Engineer: The target is a SnoaL-like domain-containing protein from Ktedonobacter, and the binder is a nanobody. I'm numbering residues sequentially along each chain, not by an antibody scheme.
Target sequence: MSVAENKKKVLALYKAFNERDLAEIEQVFAESFVDHSTPEQAVGPEGVRTYFAMLYDAIPDLRITIDDLVAEGDRVVIRTSWRGTYAESKEAVYRSMIQIFHVGQGKIQGEWNEGGDLLPKD
Starting nanobody: QVQLQESGGGLVQAGGSLRLSCAASEHSFKVDPAGWFRQAPGKEREFVAAIARRSGSTYYADSVKGRFTISRDNAKRTQYLQMSSLKPEDTAVYYCAAMVIDVRGGSFRLHFYWGQGTQVTVSS

Folding the sequences together gives this model.
């Protein structure tokens, strides 16, 4: 698949997330998908849907904006800004995230992510 | 710290039913149980069911859909897994989980807190 098609696949994911279209998740993730940064997550679309469901429940107004996107070969690297309000505490939250997606056979096959866990405390 | 305690496991005949319970300890904090995983001997831990804390929406692994039901009692801070039409393939240690989005540590990552596990054995 072309780099351009790989980019479009990743962009479609964030569009579906912001539109709360969990059904689209099955269209973009491979059955063998692994989030290498979250080993406890279930493999494939089931784990992704569960994660997004828990995330929406905790931060109902969460919105993700795309800040940068770079792709080469079967990798797409994206920098995003995550903003929302935690429903239980009412605290506003903001984090910058970097994710590396492995895209193959027209599907997202794997992910690494960094960001919030790396920010210094002050 | 979060402490989760499972109960209700045991031995049951194929086709039978069993109800698992999971509660946070009496010293529990703000983290409530939200799901179940299981691990059979020689296999990786796998997802079984989850329930969203605010909405109550439920999610199931395909292997248990229609046979298992997750529910909760918010007043008791307890979740339940009703298992019916049990098969020998359901034999495993069942782990209660709290699945928490923790943003104070600077992460939008799902954090998992585990109970000690309860054995379910389904005999043919």
């Amino acid at each position: 698949m072309s780099v351009a098609e790989n980019k479009k696949k990743v962009l479609a994911l964030y569009k579906a997330f912001n539109e709360r279209d969990l059904a689209e998740i099955e269209q973009v993730f491979a059955e063998s998908f692994v989030d290498h940064s979250t080993p406890e997550q279930a493999v494939g679309p089931e784990g992704v849907r569960t994660y997004f469901a828990m995330l929406y429940d905790a931060i109902p107004d969460l919105r993700i904006t795309i800040d940068d996107l770079v792709a080469e070969g079967d990798r797409v690297v994206i920098r995003t800004s995550w903003r929302g309000t935690y429903a239980e505490s009412k605290e506003a939250v903001y984090r910058s995230m970097i994710q590396i997606f492995h895209v193959g056979q027209g599907k997202i096959q794997g992910e690494w992510n960094e960001g919030g866990d790396l920010l210094p405390k002050d | 710290q979060v402490q989760l305690q499972e109960s209700g496991g045991g031995l049951v005949q194929a086709g039978g039913s069993l109800r698992l319970s999971c509660a946070a300890s009496e010293h529990s904090f703000k983290v409530d149980p939200a799901g179940w995983f299981r691990q059979a001997p020689g296999k990786e831990r796998e997802f079984v069911a989850a329930i969203a804390r605010r909405s109550g929406s439920t999610y199931y692994a395909d292997s248990v859909k229609g046979r298992f039901t997750i529910s909760r009692d918010n007043a008791k801070r307890t979740q339940y897994l009703q298992m019916s039409s049990l098969k020998p393939e359901d034999t495993a240690v069942y782990y209660c989980a709290a699945m928490v989005i923790d943003v104070r540590g600077g992460s939008f990552r799902l954090h998992f807190y585990w109970g000690q596990g309860t054995q379910v054995t389904v005999s043919s």
Where does the starting design sit?

Analyst: In the model, it covers a target helix and a neighbouring sheet. CDR2 works around target Asp57: binder Ser55 hydrogen-bonds to it, binder Arg54 packs against it and Ala87, and binder Arg53 forms a salt bridge with target Glu88. CDR3 supplies greasy side chains. Binder Phe108 lies against target Ile59, Leu62, Trp82, Val93 and Arg95, while binder Leu110 meets Tyr51 and Met54. Everything here, structures and rankings alike, is computed by a model that scores the interface; nothing has been measured.

Engineer: The first variant is Arg54Pro + Leu110Thr + Phe112Ala. That touches both loops: Arg54 in CDR2, and Leu110 and Phe112 in CDR3, where Phe112 rests on target Glu40. What happens?

Analyst: It ranks far worse, so the starting design remains the running best. The model no longer places any of the three new residues with confidence. Arg54 had offered a positive charge beside the acidic Asp57, and proline has none, which may be part of the reason. With three mutations together, the loss can't be pinned on one.

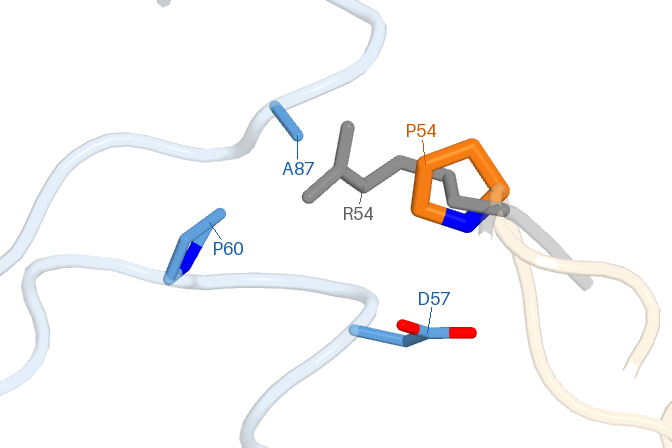
Arg54Pro in close-up, with the old side chain gray, the new one orange, and target residues Asp57, Pro60 and Ala87 blue. Dashes in these pictures mark polar contacts in a single prediction; some don't hold up in repeat predictions, and the text doesn't count them.

Engineer: Next is Ser107Leu, alone, in CDR3. The serine makes almost no contact, only brushing target Arg95. What does leucine do there?

Analyst: It ranks better and becomes the running best. Leu107 now packs against target Tyr94 and Asp117, and the whole pose shifts. Binder Phe37, Glu44 and Met99 pick up contacts with Ala42, Val43 and Met54, while Ile101 and Phe108 give up a few. A plausible reading is that a larger, greasy side chain finds a surface that serine was too small and polar to use.

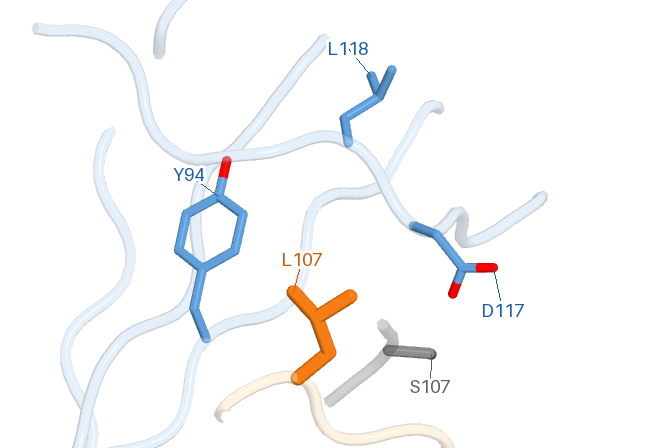
Ser107Leu in close-up, with target residues Tyr94, Asp117 and Leu118.

Engineer: On that background, take Ala52Leu + Arg109Gln. Ala52 is the small CDR2 residue against target Asp57, and Arg109 in CDR3 has a salt bridge with target Asp117.

Analyst: This pair underperforms in silico and is not carried forward. Leu52 actually touches more, adding target Ala53 and Met54 to Asp57. Gln109 still hydrogen-bonds to Asp117, but a neutral side chain can't keep the salt bridge, which may contribute. The two mutations aren't separated, so either could be responsible.

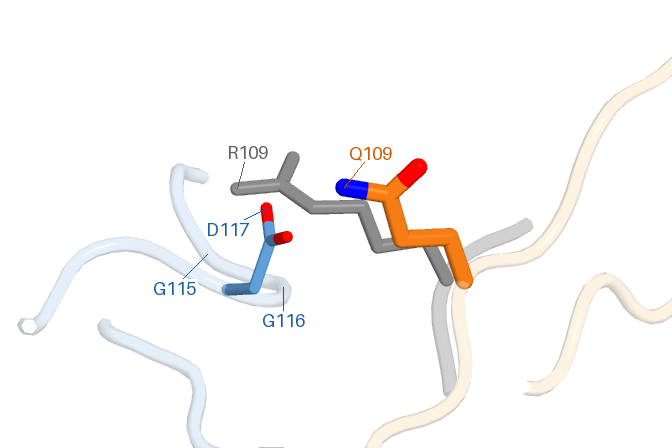
Arg109Gln in close-up, with target residues Gly115, Gly116 and Asp117.

Engineer: Now two aromatic swaps in CDR3, Phe108Tyr + Phe112Tyr. In the running best, Phe108 packs on target Ile59, Trp82, Val93, Tyr94 and Arg95, and Phe112 on Thr38, Glu40 and Tyr51. Does an added hydroxyl matter?

Analyst: The predicted loss is large, and the running best stands. Neither tyrosine gets a confident placement. Phe108 sits in a largely greasy, aromatic neighbourhood, so a polar hydroxyl there is a likely problem, but Phe112Tyr came along and may share the blame.

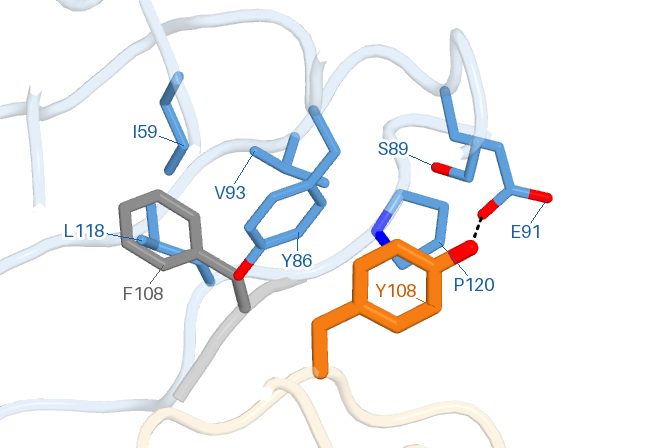
Phe108Tyr in close-up, with target residues Ile59, Tyr86, Ser89, Glu91, Val93, Leu118 and Pro120.

Engineer: Arg53Ser is a single mutation in CDR2. It replaces the arginine that bridges to target Glu88. How much rides on that charge?

Analyst: A great deal, it seems: the mutation is predicted to be strongly damaging, and Arg53 is kept. The model can't settle on a position for the serine. Being short and neutral, serine can't form a salt bridge with Glu88, which is the simplest inferred cause. Since nothing else changed, the loss does belong to this position.

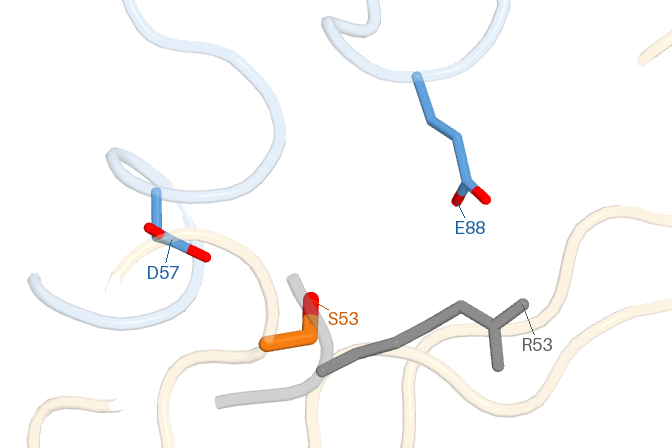
Arg53Ser in close-up, with target residues Asp57 and Glu88.

Engineer: Met99Phe, also alone. Met99 is in CDR3 and packs on target Tyr51 and Met54. Would a ring fit as well?

Analyst: No, this variant ranks far worse and is dropped. Oddly, Phe99 keeps both contacts and adds target Leu55, so its own surroundings don't explain the result. Elsewhere, Leu107 loses its hold on Tyr94 and Asp117, and binder Asp62 loses a backbone hydrogen bond to Glu46. The rigid, bulkier ring may disturb its neighbours, but that is only an inference.

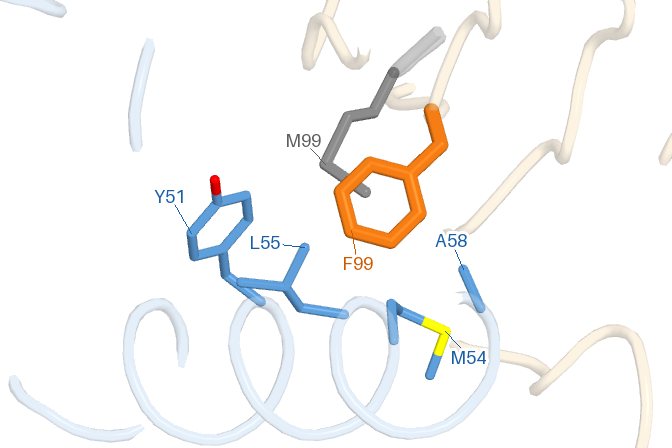
Met99Phe in close-up, with target residues Tyr51, Met54, Leu55 and Ala58.

Engineer: Back to CDR2 with Ser55Gln + Tyr59Arg. Ser55 hydrogen-bonds to target Asp57 through both backbone and side chain, and Tyr59 packs on Thr50, Ala53 and Met54.

Analyst: In silico it falls far behind the running best, which is unchanged. Neither new side chain is placed with confidence. Arginine trades an aromatic ring for a charge against a patch that includes Ala53 and Met54, a plausible mismatch. Glutamine is also longer than serine, and the variant can't say which change hurts more.

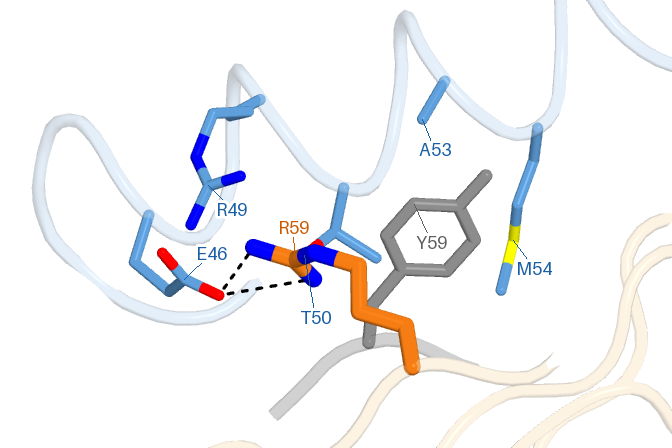
Tyr59Arg in close-up, with target residues Glu46, Arg49, Thr50, Ala53 and Met54.

Engineer: Ala52Leu + Met99Phe + Val103Ile combines two mutations already seen with a new one. Val103 is in CDR3, against target Tyr86 and Val93.

Analyst: Another large predicted loss, and the running best holds. The model is unsure where any of the three belongs. Met99Phe was heavily damaging by itself, so it may account for much of this. Neither Ala52Leu nor Val103Ile can be judged from the combination.

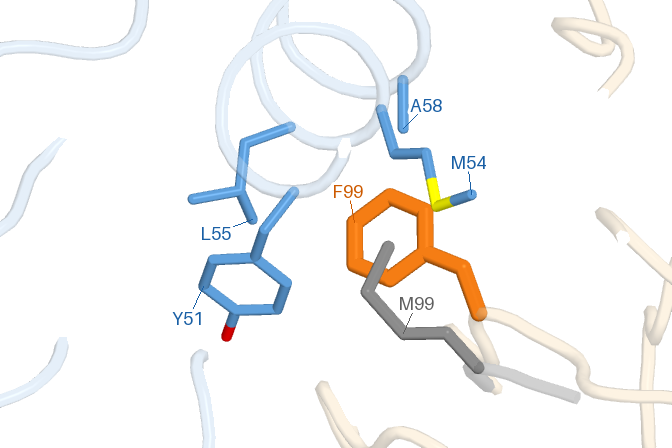
Met99Phe in close-up, with target residues Tyr51, Met54, Leu55 and Ala58.

Engineer: Consider Lys30Thr + Asp102Leu + His111Tyr, one in CDR1 and two in CDR3. None of the three original residues has a steady contact with the target.

Analyst: The variant ranks worse and is set aside. The replacements make no steady contact either. Around them, Arg109 gains packing on target Asp117 and Glu44 loses Val43. Those small changes don't explain the outcome, and the three mutations aren't told apart.

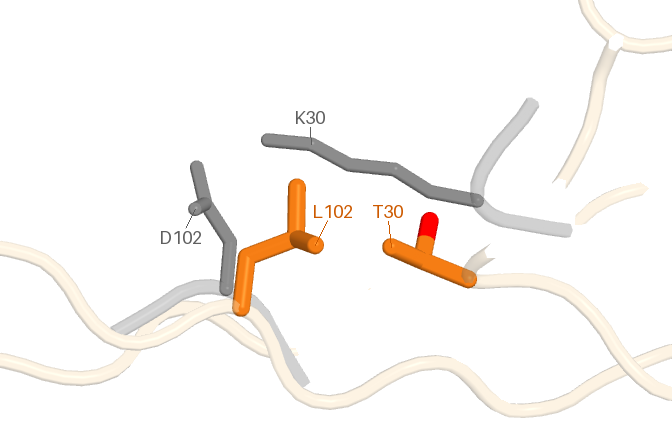
Lys30Thr and Asp102Leu in close-up, where no target residue is close enough to be drawn.

Engineer: Tyr59Asp + Val103Ile + Phe108Leu next. That puts an acid at the CDR2 tyrosine, lengthens Val103 slightly, and swaps the Phe108 ring for an aliphatic side chain.

Analyst: It does far worse, so nothing is carried over. All three positions lose a confident placement. Aspartate brings a charge where Tyr59 had packed, and leucine can't replace the aromatic ring of Phe108 near Trp82 and Tyr94. Either could plausibly hurt, but the variant doesn't isolate them.

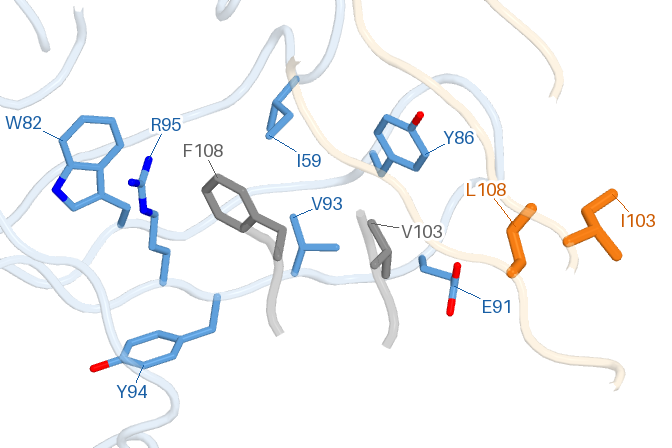
Phe108Leu and Val103Ile in close-up, with target residues Ile59, Trp82, Tyr86, Glu91, Val93, Tyr94 and Arg95.

Engineer: What about Val103Ala + Phe108Asn + Leu110Met, all in CDR3? Leu110 now packs on target Tyr51, Leu55 and Arg95.

Analyst: That is predicted to be severely damaging, leaving the running best in place. The pose shifts. Ala103 hardly meets the target, and Met110 moves to Gln41, Val48 and Tyr51. Asn108 gains hydrogen bonds around Tyr51 and Arg95 but gives up Ile59, Trp82, Val93 and Tyr94. Swapping greasy contact for polar contact looks like a poor exchange here, though the three effects are mixed.

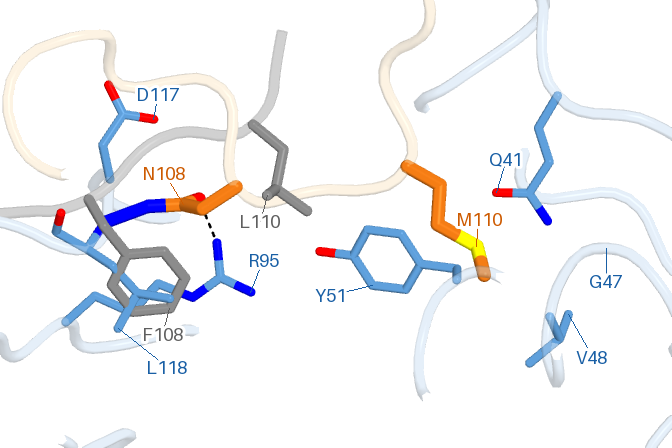
Phe108Asn and Leu110Met in close-up, with target residues Gln41, Gly47, Val48, Tyr51, Arg95, Asp117 and Leu118.

Engineer: Ile51Leu + Arg53His returns to CDR2. Ile51 only grazes target Met54. Can histidine stand in for the arginine facing Glu88?

Analyst: Not in these predictions; the variant ranks far worse and is rejected. His53 makes a backbone hydrogen bond to target Asp57, but the salt bridge with Glu88 is gone. Leu51 grazes Met54 just as isoleucine did. The lost bridge is the likelier cause, in line with Arg53Ser, although Leu107 also loses Tyr94 and Ile101 loses Ala58.

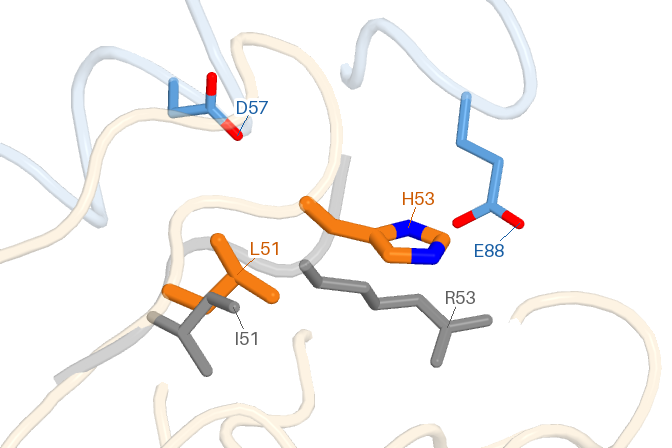
Arg53His and Ile51Leu in close-up, with target residues Asp57 and Glu88.

Engineer: Asp102Leu again, this time without companions. The aspartate still has no steady contact.

Analyst: Alone, it ranks better, and it joins Ser107Leu in the running best. Leu102 makes no steady contact either. Binder Phe47 gains target Glu46, while Leu107 loses Asp117. The contacts don't account for the gain. The result does suggest that Asp102Leu was not what sank the earlier trio.

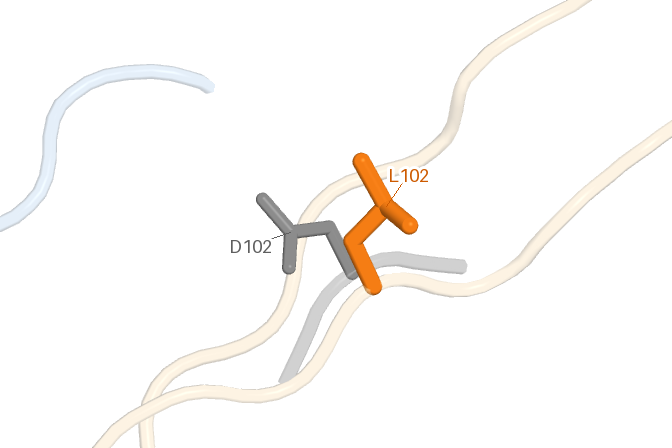
Asp102Leu in close-up, where no target residue is close enough to be drawn.

Engineer: Val103Ile + Arg109Gln + Leu110Pro, then. Arg109 currently just packs on target Asp117, with no salt bridge listed.

Analyst: This trio outperforms the running best in silico and replaces it. Ile103 keeps Tyr86 and Val93. Pro110 keeps Tyr51 and Arg95 but loses Leu55. Gln109's side chain now hydrogen-bonds to the backbone of target Gly116 and Leu118, and nearby Leu102 reaches Leu118 and Leu119. Glutamine's polar side chain suits those backbone partners, a possible reason for the gain, but credit can't be divided among the three.

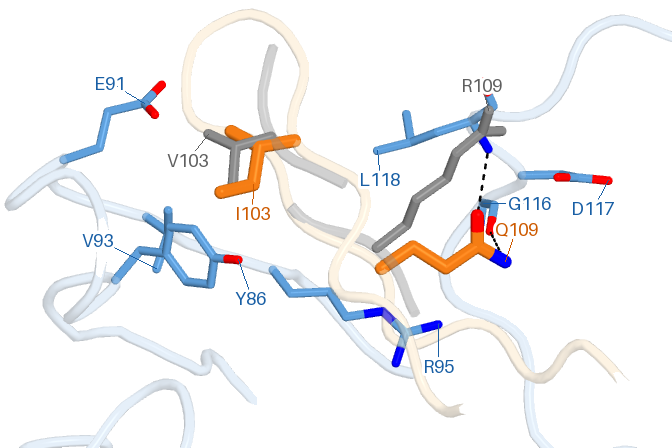
Arg109Gln and Val103Ile in close-up, with target residues Tyr86, Glu91, Val93, Arg95, Gly116, Asp117 and Leu118.

Engineer: And Pro33Ala + His111Tyr? Pro33 is in CDR1 without a steady contact, and His111 in CDR3 packs on target Leu119.

Analyst: The pair is predicted to be advantageous and becomes the running best. Ala33 now packs on target Met54, and Tyr111 stays on Leu119. In CDR1, Lys30 gains a salt bridge with Glu88 and Asp32 reaches Ala58. Arg53 loses a backbone hydrogen bond to Asp57. The new pairing of opposite charges may help, but the two mutations aren't separated.

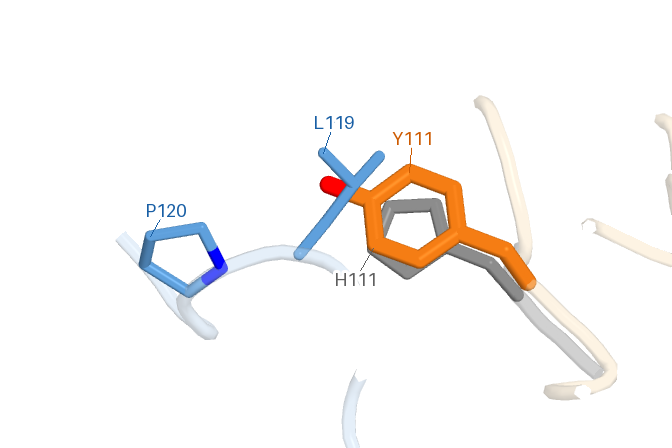
His111Tyr in close-up, with target residues Leu119 and Pro120.

Engineer: So which design comes out on top overall?

Analyst: This latest one, which ranks far better than the start. It carries Pro33Ala, Asp102Leu, Val103Ile, Ser107Leu, Arg109Gln, Leu110Pro and His111Tyr.
Final nanobody: QVQLQESGGGLVQAGGSLRLSCAASEHSFKVDAAGWFRQAPGKEREFVAAIARRSGSTYYADSVKGRFTISRDNAKRTQYLQMSSLKPEDTAVYYCAAMVILIRGGLFQPYFYWGQGTQVTVSS

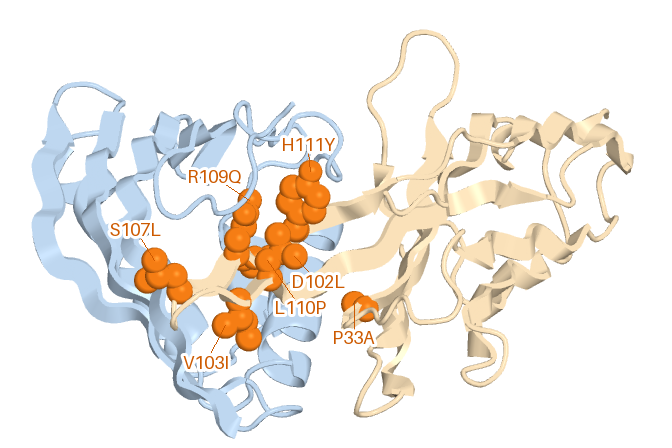
The whole final complex, with the target pale blue, the binder pale orange, and side chains that differ from the start as orange spheres.

Engineer: What does this target want from a binder?

Analyst: The predictions favor positive charge facing Glu88. Arg53 should stay, since serine alone was heavily damaging and histidine fared no better in a pair. Lys30 carries the salt bridge in the final model, so it is worth keeping too. Around Asp57, they favor leaving Arg54 and the small, hydrogen-bonding Ser55 alone, though both were changed only in combinations.

Against the helix, Met99 should remain methionine; phenylalanine failed even by itself. Tyr59 is best left aromatic, as both charged replacements came in badly losing variants. Ala52Leu appeared only in losing company, so it is a doubtful choice.

Against the sheet, position 108 appears to want phenylalanine: tyrosine, leucine and asparagine all came with large losses, never in isolation. Position 103 accepts valine or isoleucine, depending on its companions. Leucine at 107 has the clearest support of the CDR3 contacts, and leucine at 102 also helps alone, for reasons the contacts leave open.

Near the target's Gly116 to Leu119 stretch, a polar glutamine at 109 and an aromatic tyrosine at 111 can work, but each also appeared in a losing variant, so background matters. The same caution covers proline at 110. Above all, avoid losing the charge at 53 or putting polar groups into the greasy pocket around Phe108.